Notes on a minibinder for a DUF1918 protein

The starting design is a 92-residue minibinder set against a DUF1918 domain-containing protein from Pseudonocardiaceae, possibly a single domain of it. All structures and binding outcomes here are computed, and none comes from an assay.

Target: MRAQAGDWLLVKGTIVGSPDELGQILEVRGRDGEPPFLVRWLRDDHKGLVFPGPDAVVLTAREKSAADERQRRQFERAQEEIRAHAAHIPAS

Starting design: PEREYYEFLARVRAALRASGFENARVGADVGPDRLRVRVDLDLPDDPKSYRRIERFLRRLRKIFRKVLSLSSVVRLDDEGRPALMDIFLRAQ

The predicted pose of the binder on its target:
């Protein structure tokens, strides 16, 4: 696994309760782009030095933008479905 | 059961000693979908410290490679030194 400063780290299932963690890679502390990575976590803005396992994925800035766009489209579809179902629920 | 937990910690402590962490305090917490091992650290913030951590994690991965995936986050103290290592182990 290799990264640059400015890349993003997505880590699945690292915290009890199982939300994914997303953080920006501030520094690469290993050789040749290799771990460990100094990461600033988006949730709480704290820093951690991450030695990633197989459940971690590095995203470039471009890849992150593409992933965000796919997620936005999926969210928009889900909201349209919710609005369609909410039309059958009586207003208070 | 108690026997499997004791044997697990014994293997973790053995891997710590083999990696040069002979006096490290170690705890483990069992979560709903993962096991967390927590190791107190007192290391300088330098490449030798990172290599020692990586050596330990590699040993640990070899012990559990077919059963568990592993990731690690090291928390830094106020001076930027590695102070606490959280190791998250999940069934594959």

The binder's third strand pairs with a target strand, Ser72 and Val74 making backbone hydrogen bonds to target Phe51 and Leu49. Its second helix covers Phe51 with Tyr50, Ile53, Glu54 and Leu57. Binder Asp45 and Tyr50 hold target Arg29, while binder Arg34 and Phe88 meet target Thr14. Each round changes the parent, the best design so far.

Round 1. If R34Q, I53F and L70Y go ahead, the parent is predicted to remain the better binder. The variant has no reliable placement on the target. Glutamine shortens the loop side chain that bonds to the backbone of target Gly13 and Ile15, and the new rings add bulk near target Phe51 and Pro54. Any of these could be responsible.

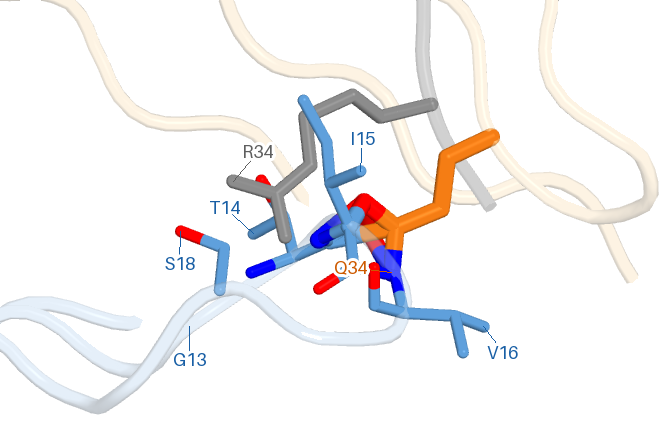
R34Q near target Gly13 to Val16 and Ser18, with the old side chain gray, the new one orange and the target blue. Throughout, dashed lines are the polar contacts of just the one model drawn; the description keeps to bonds found in a majority of the models.

Round 2. Summed up in a word, the prediction for Y50Q, S71T and V74G is worse. No dependable complex emerges. Two side chains covering target Leu49 and Phe51 are replaced, and glycine tends to loosen a strand, so lost packing is a plausible cause.

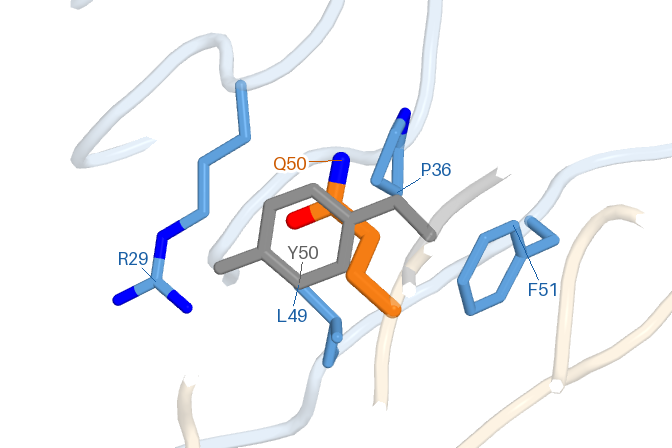
Y50Q beside target Arg29, Pro36, Leu49 and Phe51.

Round 3. Swap in Y50F, S72E and V74D and the modelled binder ends up weaker. Its position is uncertain. Phenylalanine lacks the hydroxyl for bonding to target Arg29, and two acids now face a hydrophobic patch, where shedding their water may be costly.

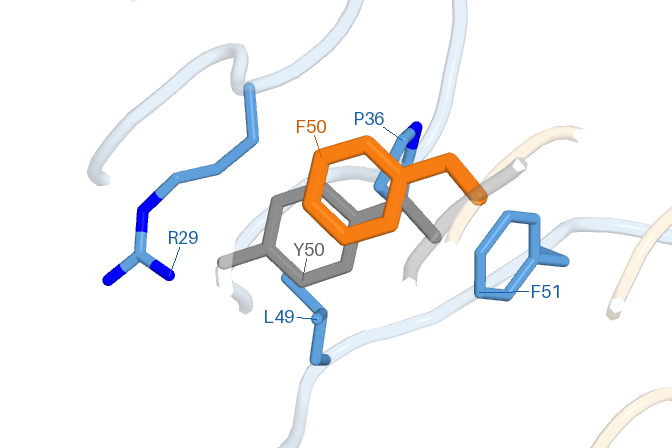
Y50F with target Arg29, Pro36, Leu49 and Phe51.

Round 4. F88L, set against the target, gives essentially no change in predicted affinity. This fourth-strand residue loses touch with target Thr14, and the backbone bond from binder Ser72 to target Phe51 also drops out. The contacts do not explain why this costs so little. Phe88 stays.

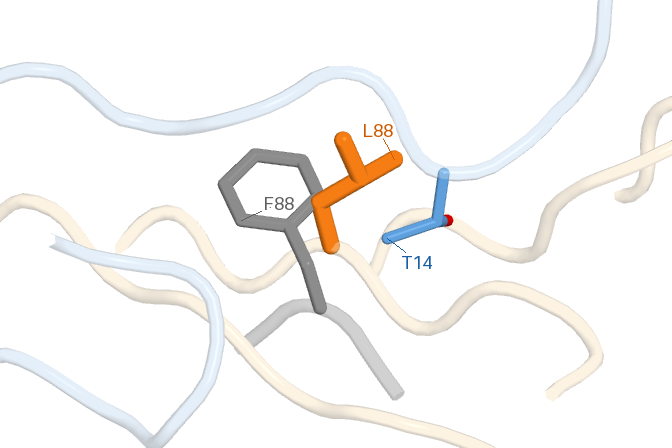
F88L next to target Thr14.

Round 5. The variant with D45E, S72V and V74Y is expected to bind more weakly than the parent. It cannot be placed with confidence. The acid paired with target Arg29 grows longer and both strand-pairing residues grow larger, so their separate effects are unknown.

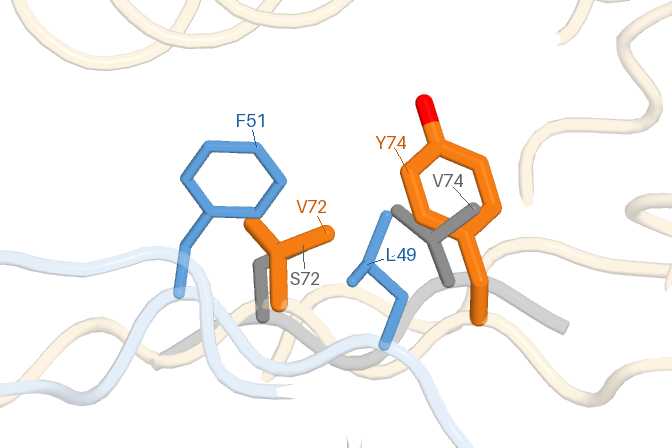
V74Y and S72V alongside target Leu49 and Phe51.

Round 6. With R75E, the parent is matched in predicted binding. Neither side chain keeps a lasting contact with the target, which probably explains why this third-strand position tolerates a charge reversal here. Arg75 stays.

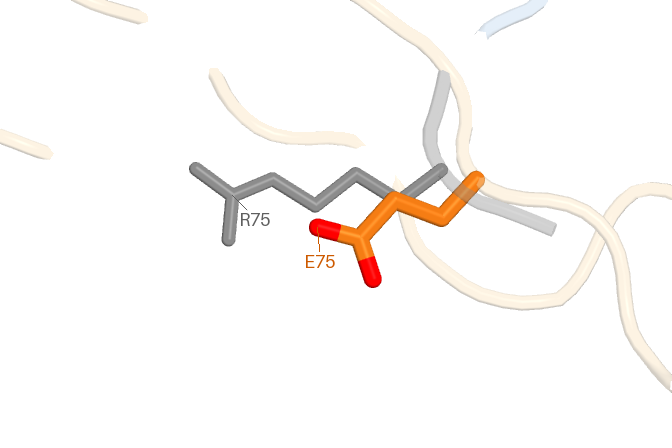
R75E, with no target residue near enough to draw.

Round 7. For R34N, E54I and S72F, the computed verdict is worse. The binding arrangement is unresolved. Asparagine may be too short to reach the backbone of target Gly13 and Ile15, but the other changes both alter the surroundings of target Phe51 and could matter as much.

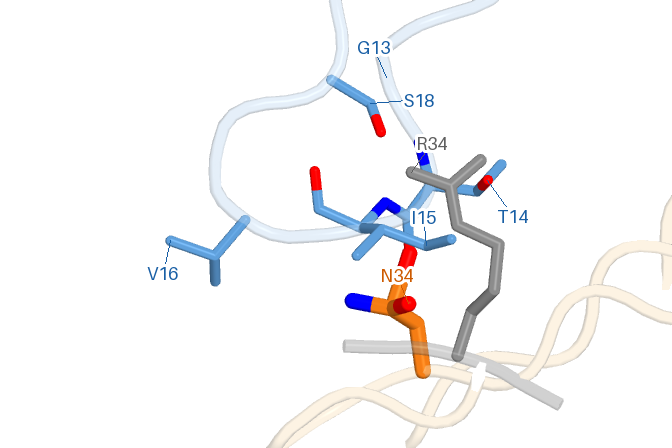
R34N near target Gly13 to Val16 and Ser18.

Round 8. Swap in R51P, E54V and S71G and predicted binding weakens. No trustworthy fit is found. Binder Arg51 has no stable target contact and Ser71 only grazes the surface. The cause may be structural, since proline and valine suit a helix poorly and glycine makes a strand more flexible.

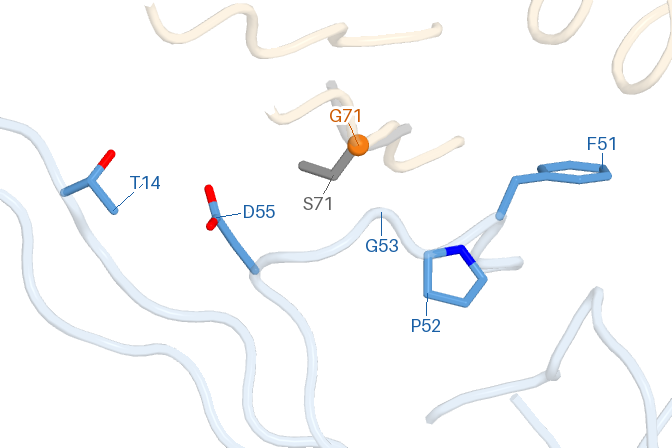
S71G with target Thr14, Phe51, Pro52, Gly53 and Asp55.

Round 9. The combination Y50L, E54Y and L70Y shows a loss in computed affinity. Its placement is unreliable. Leucine cannot replace the hydrogen bond from binder Tyr50 to target Arg29, and the new tyrosines might crowd target Phe51 and Pro54.

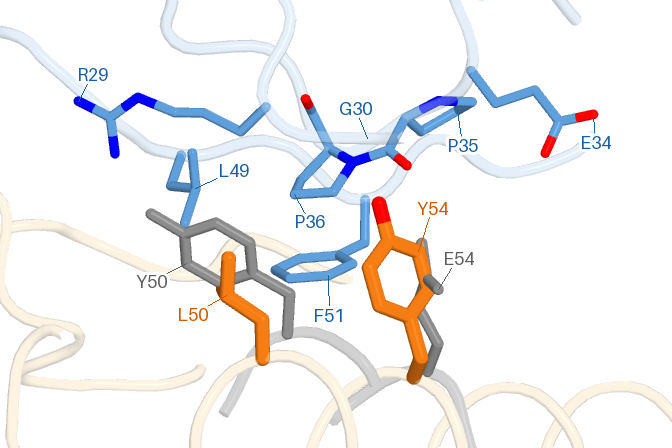
Y50L and E54Y, laid onto the earlier design's pose, near target Arg29, Pro36, Leu49 and Phe51.

Round 10. The R34F, V74Y and F88L variant is expected to bind less well than the parent. No convincing complex forms in the model. F88L is neutral alone, so suspicion falls on losing the hydrogen-bonding Arg34 side chain or on setting a large ring against target Leu49 and Phe51.

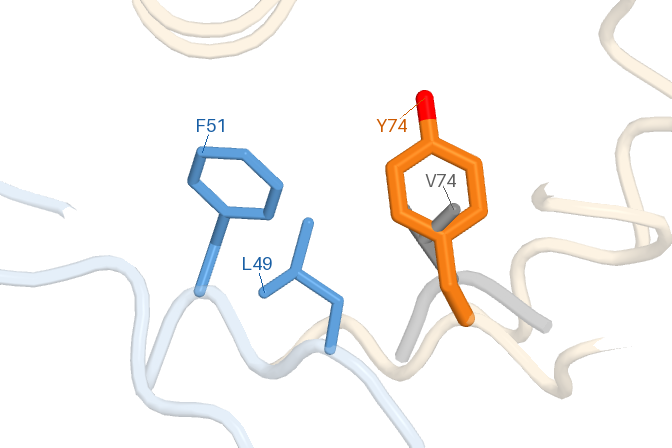
V74Y beside target Leu49 and Phe51.

Round 11. If D45N goes ahead, the parent should stay the better binder by prediction. The variant has no well-defined position. Asparagine keeps roughly the shape of this loop aspartate but lacks the charge for a salt bridge with target Arg29, suggesting that this parent relies on the pairing.

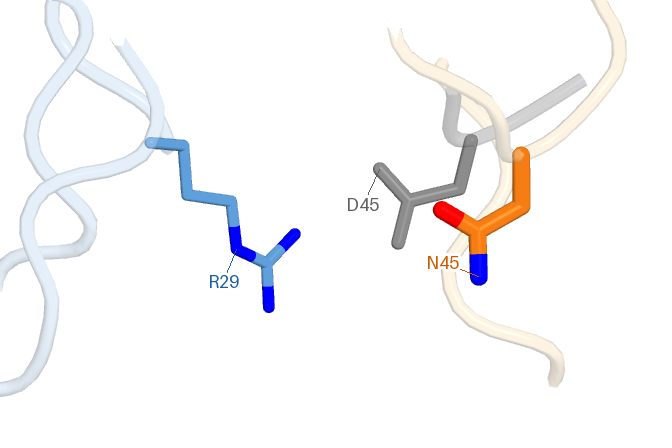
D45N and target Arg29.

Round 12. In a word, S72I is predicted to be better. The backbone bond to target Phe51 remains, and the side chain now rests against that residue too. Isoleucine favors strands and offers a hydrophobic surface that serine lacks. This apparently outweighs losing the salt bridge from binder Asp45 and the packing of binder Tyr50 against target Arg29 and Pro36. S72I is carried forward.

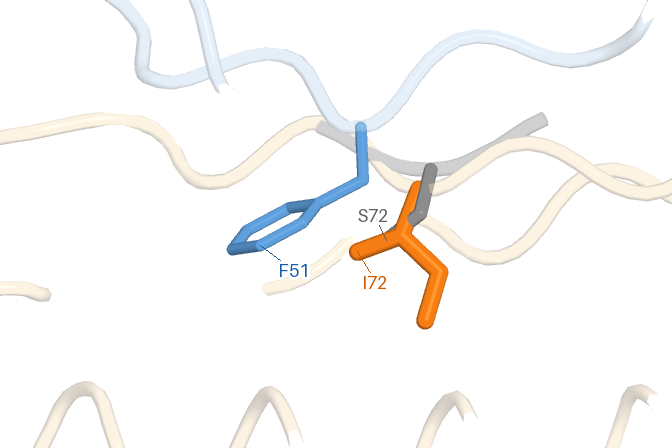
S72I beside target Phe51.

Round 13. Swap in V74L and the modelled binder ends up stronger. In this parent, Val74 offers only its backbone bond to target Leu49. Leucine keeps the bond and reaches both Leu49 and Phe51, probably because it extends one carbon farther. V74L joins the parent.

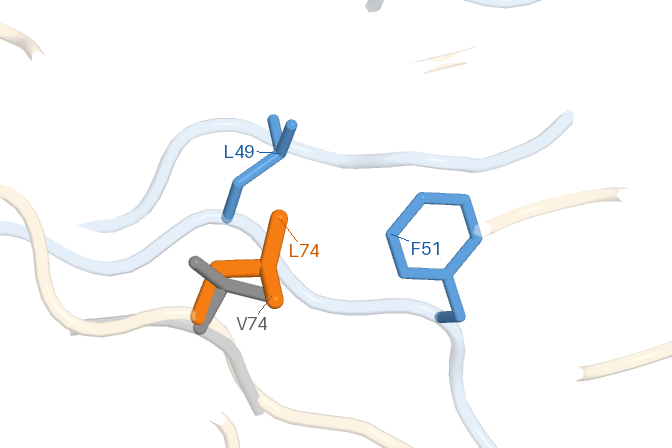
V74L with target Leu49 and Phe51.

Round 14. Y50A brings a loss in predicted affinity. Tyrosine lies against target Leu49, whereas alanine makes no lasting contact. Binder Ile53 also leaves target Phe51, and binder Arg34 no longer packs against target Ile15. New hydrogen bonds from binder Leu70 and Ser71 to target Gly53 seem not to compensate.

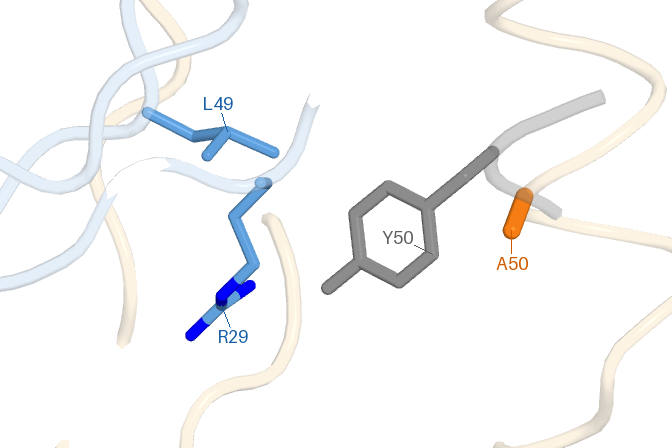
Y50A near target Arg29 and Leu49.

Round 15. The A18E variant is expected to bind on par with the parent. This first-helix position has no sustained target contact before or after, so the added charge presumably finds no partner there. Ala18 stays.

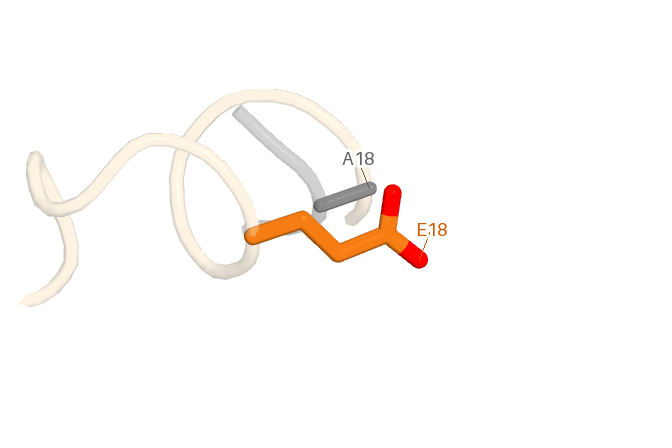
A18E, with no target residue close enough to be shown.

Round 16. If L57M, S71W and V73F go ahead, the parent is predicted to be outperformed. Met57 rests on target Phe51, as leucine does. Where Ser71 meets only target Pro52, tryptophan spreads across Leu9, Val11, Ile15, Val50, Pro52, Gly53 and Ala56, and it also touches and hydrogen-bonds to Asp55. Phe73 keeps valine's contact with target Val50 and adds Val11, Val16 and Trp41.

Binder Leu70 gains a backbone bond to target Gly53, Phe88 moves from target Thr14 to Val16, and Arg34 loses its bond to target Gly13 and its packing against Ile15. Burying more hydrophobic surface is a likely reason for the gain, though no change is tested alone. All three are carried forward.

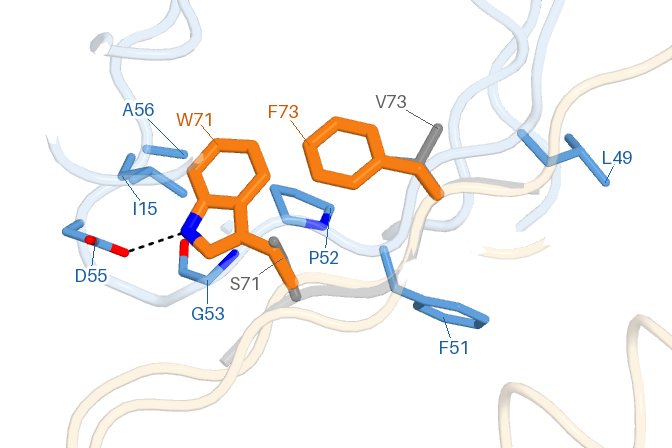
S71W and V73F with target Ile15, Leu49, Phe51, Pro52, Gly53, Asp55 and Ala56.

Round 17. The computed verdict on I72L is far worse. Leucine keeps both the backbone bond and the side-chain contact with target Phe51. Elsewhere, binder Trp71 loses its packing against target Asp55, and binder Arg61 gains a bond to the backbone of target Pro52. These shifts hardly explain so large a drop. Isoleucine's branch near the backbone may hold the strand in a better shape.

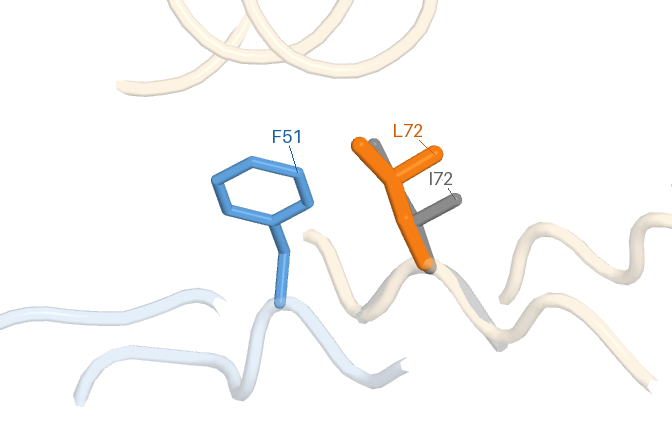
I72L next to target Phe51.

Round 18. Swap in Y50A, S69A and F88L and predicted binding becomes much weaker. The complex cannot be modelled with confidence. In this parent, Tyr50 holds target Arg29 and Leu49, Ser69 hydrogen-bonds to target Asp55, and Phe88 lies against target Val16. Y50A alone is unfavorable in an earlier parent and probably contributes here.

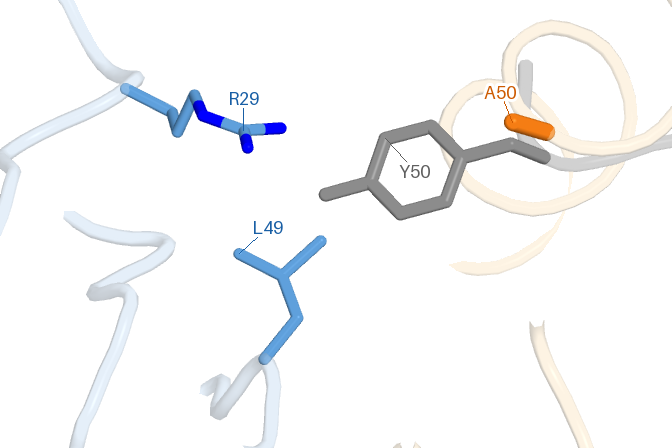
Y50A with target Arg29 and Leu49.

Round 19. E54R yields about the same computed affinity. The helix glutamate forms a salt bridge with target Arg29 and touches Pro36. Arginine instead hydrogen-bonds to the backbone of target Pro35, apparently a roughly even trade. Glu54 stays.

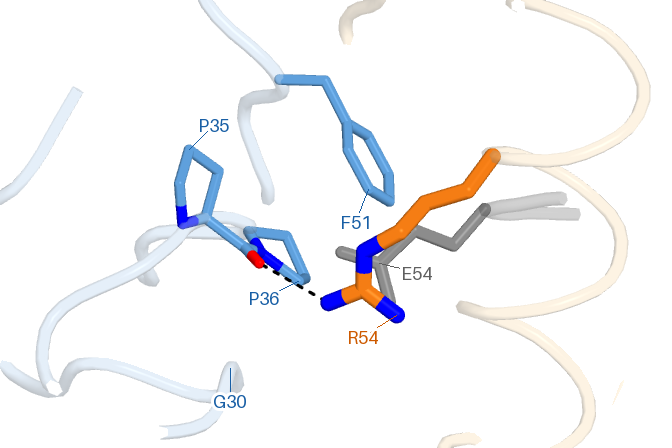
E54R, with the old binder laid onto the new pose, near target Gly30, Pro35, Pro36 and Phe51.

The best design comes from round 16 and carries L57M, S71W, S72I, V73F and V74L. It is predicted to bind far better than the start, with a confidently modelled interface. Its strand pairing runs from binder Leu70 at target Gly53 to binder Leu76 at target Lys47, and binder Arg75 now forms a salt bridge with target Asp44.

Final design: PEREYYEFLARVRAALRASGFENARVGADVGPDRLRVRVDLDLPDDPKSYRRIERFMRRLRKIFRKVLSLWIFLRLDDEGRPALMDIFLRAQ

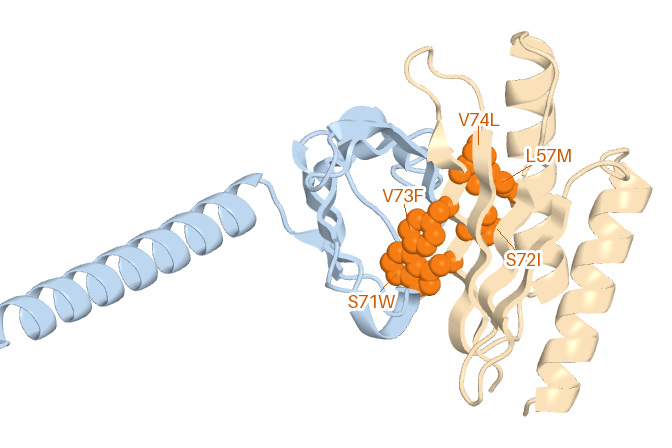
The final complex, with the target pale blue, the binder pale orange and side chains that differ from the start as orange spheres.

For this target, the predictions favor a binder strand paired along target Lys47 to Gly53, with hydrophobic side chains on both faces. On one face, binder position 72 wants isoleucine and position 74 prefers leucine to valine, covering target Phe51 and Leu49 with Met57 nearby. On the other, Trp71 and Phe73, supported only as a set with Met57, cover the surface around target Val11, Ile15, Trp41 and Val50. Binder Tyr50 is worth keeping for its reach to target Leu49 and Arg29, while position 54 accepts either glutamate or arginine.

The predictions argue against leucine at binder position 72, alanine at 50 and, at least in the starting design, asparagine at 45. Acids or glycine at the strand's contact positions, tyrosine at 70 or 74, proline in the second helix and replacements for Arg34 also look risky, although each appears only alongside other changes.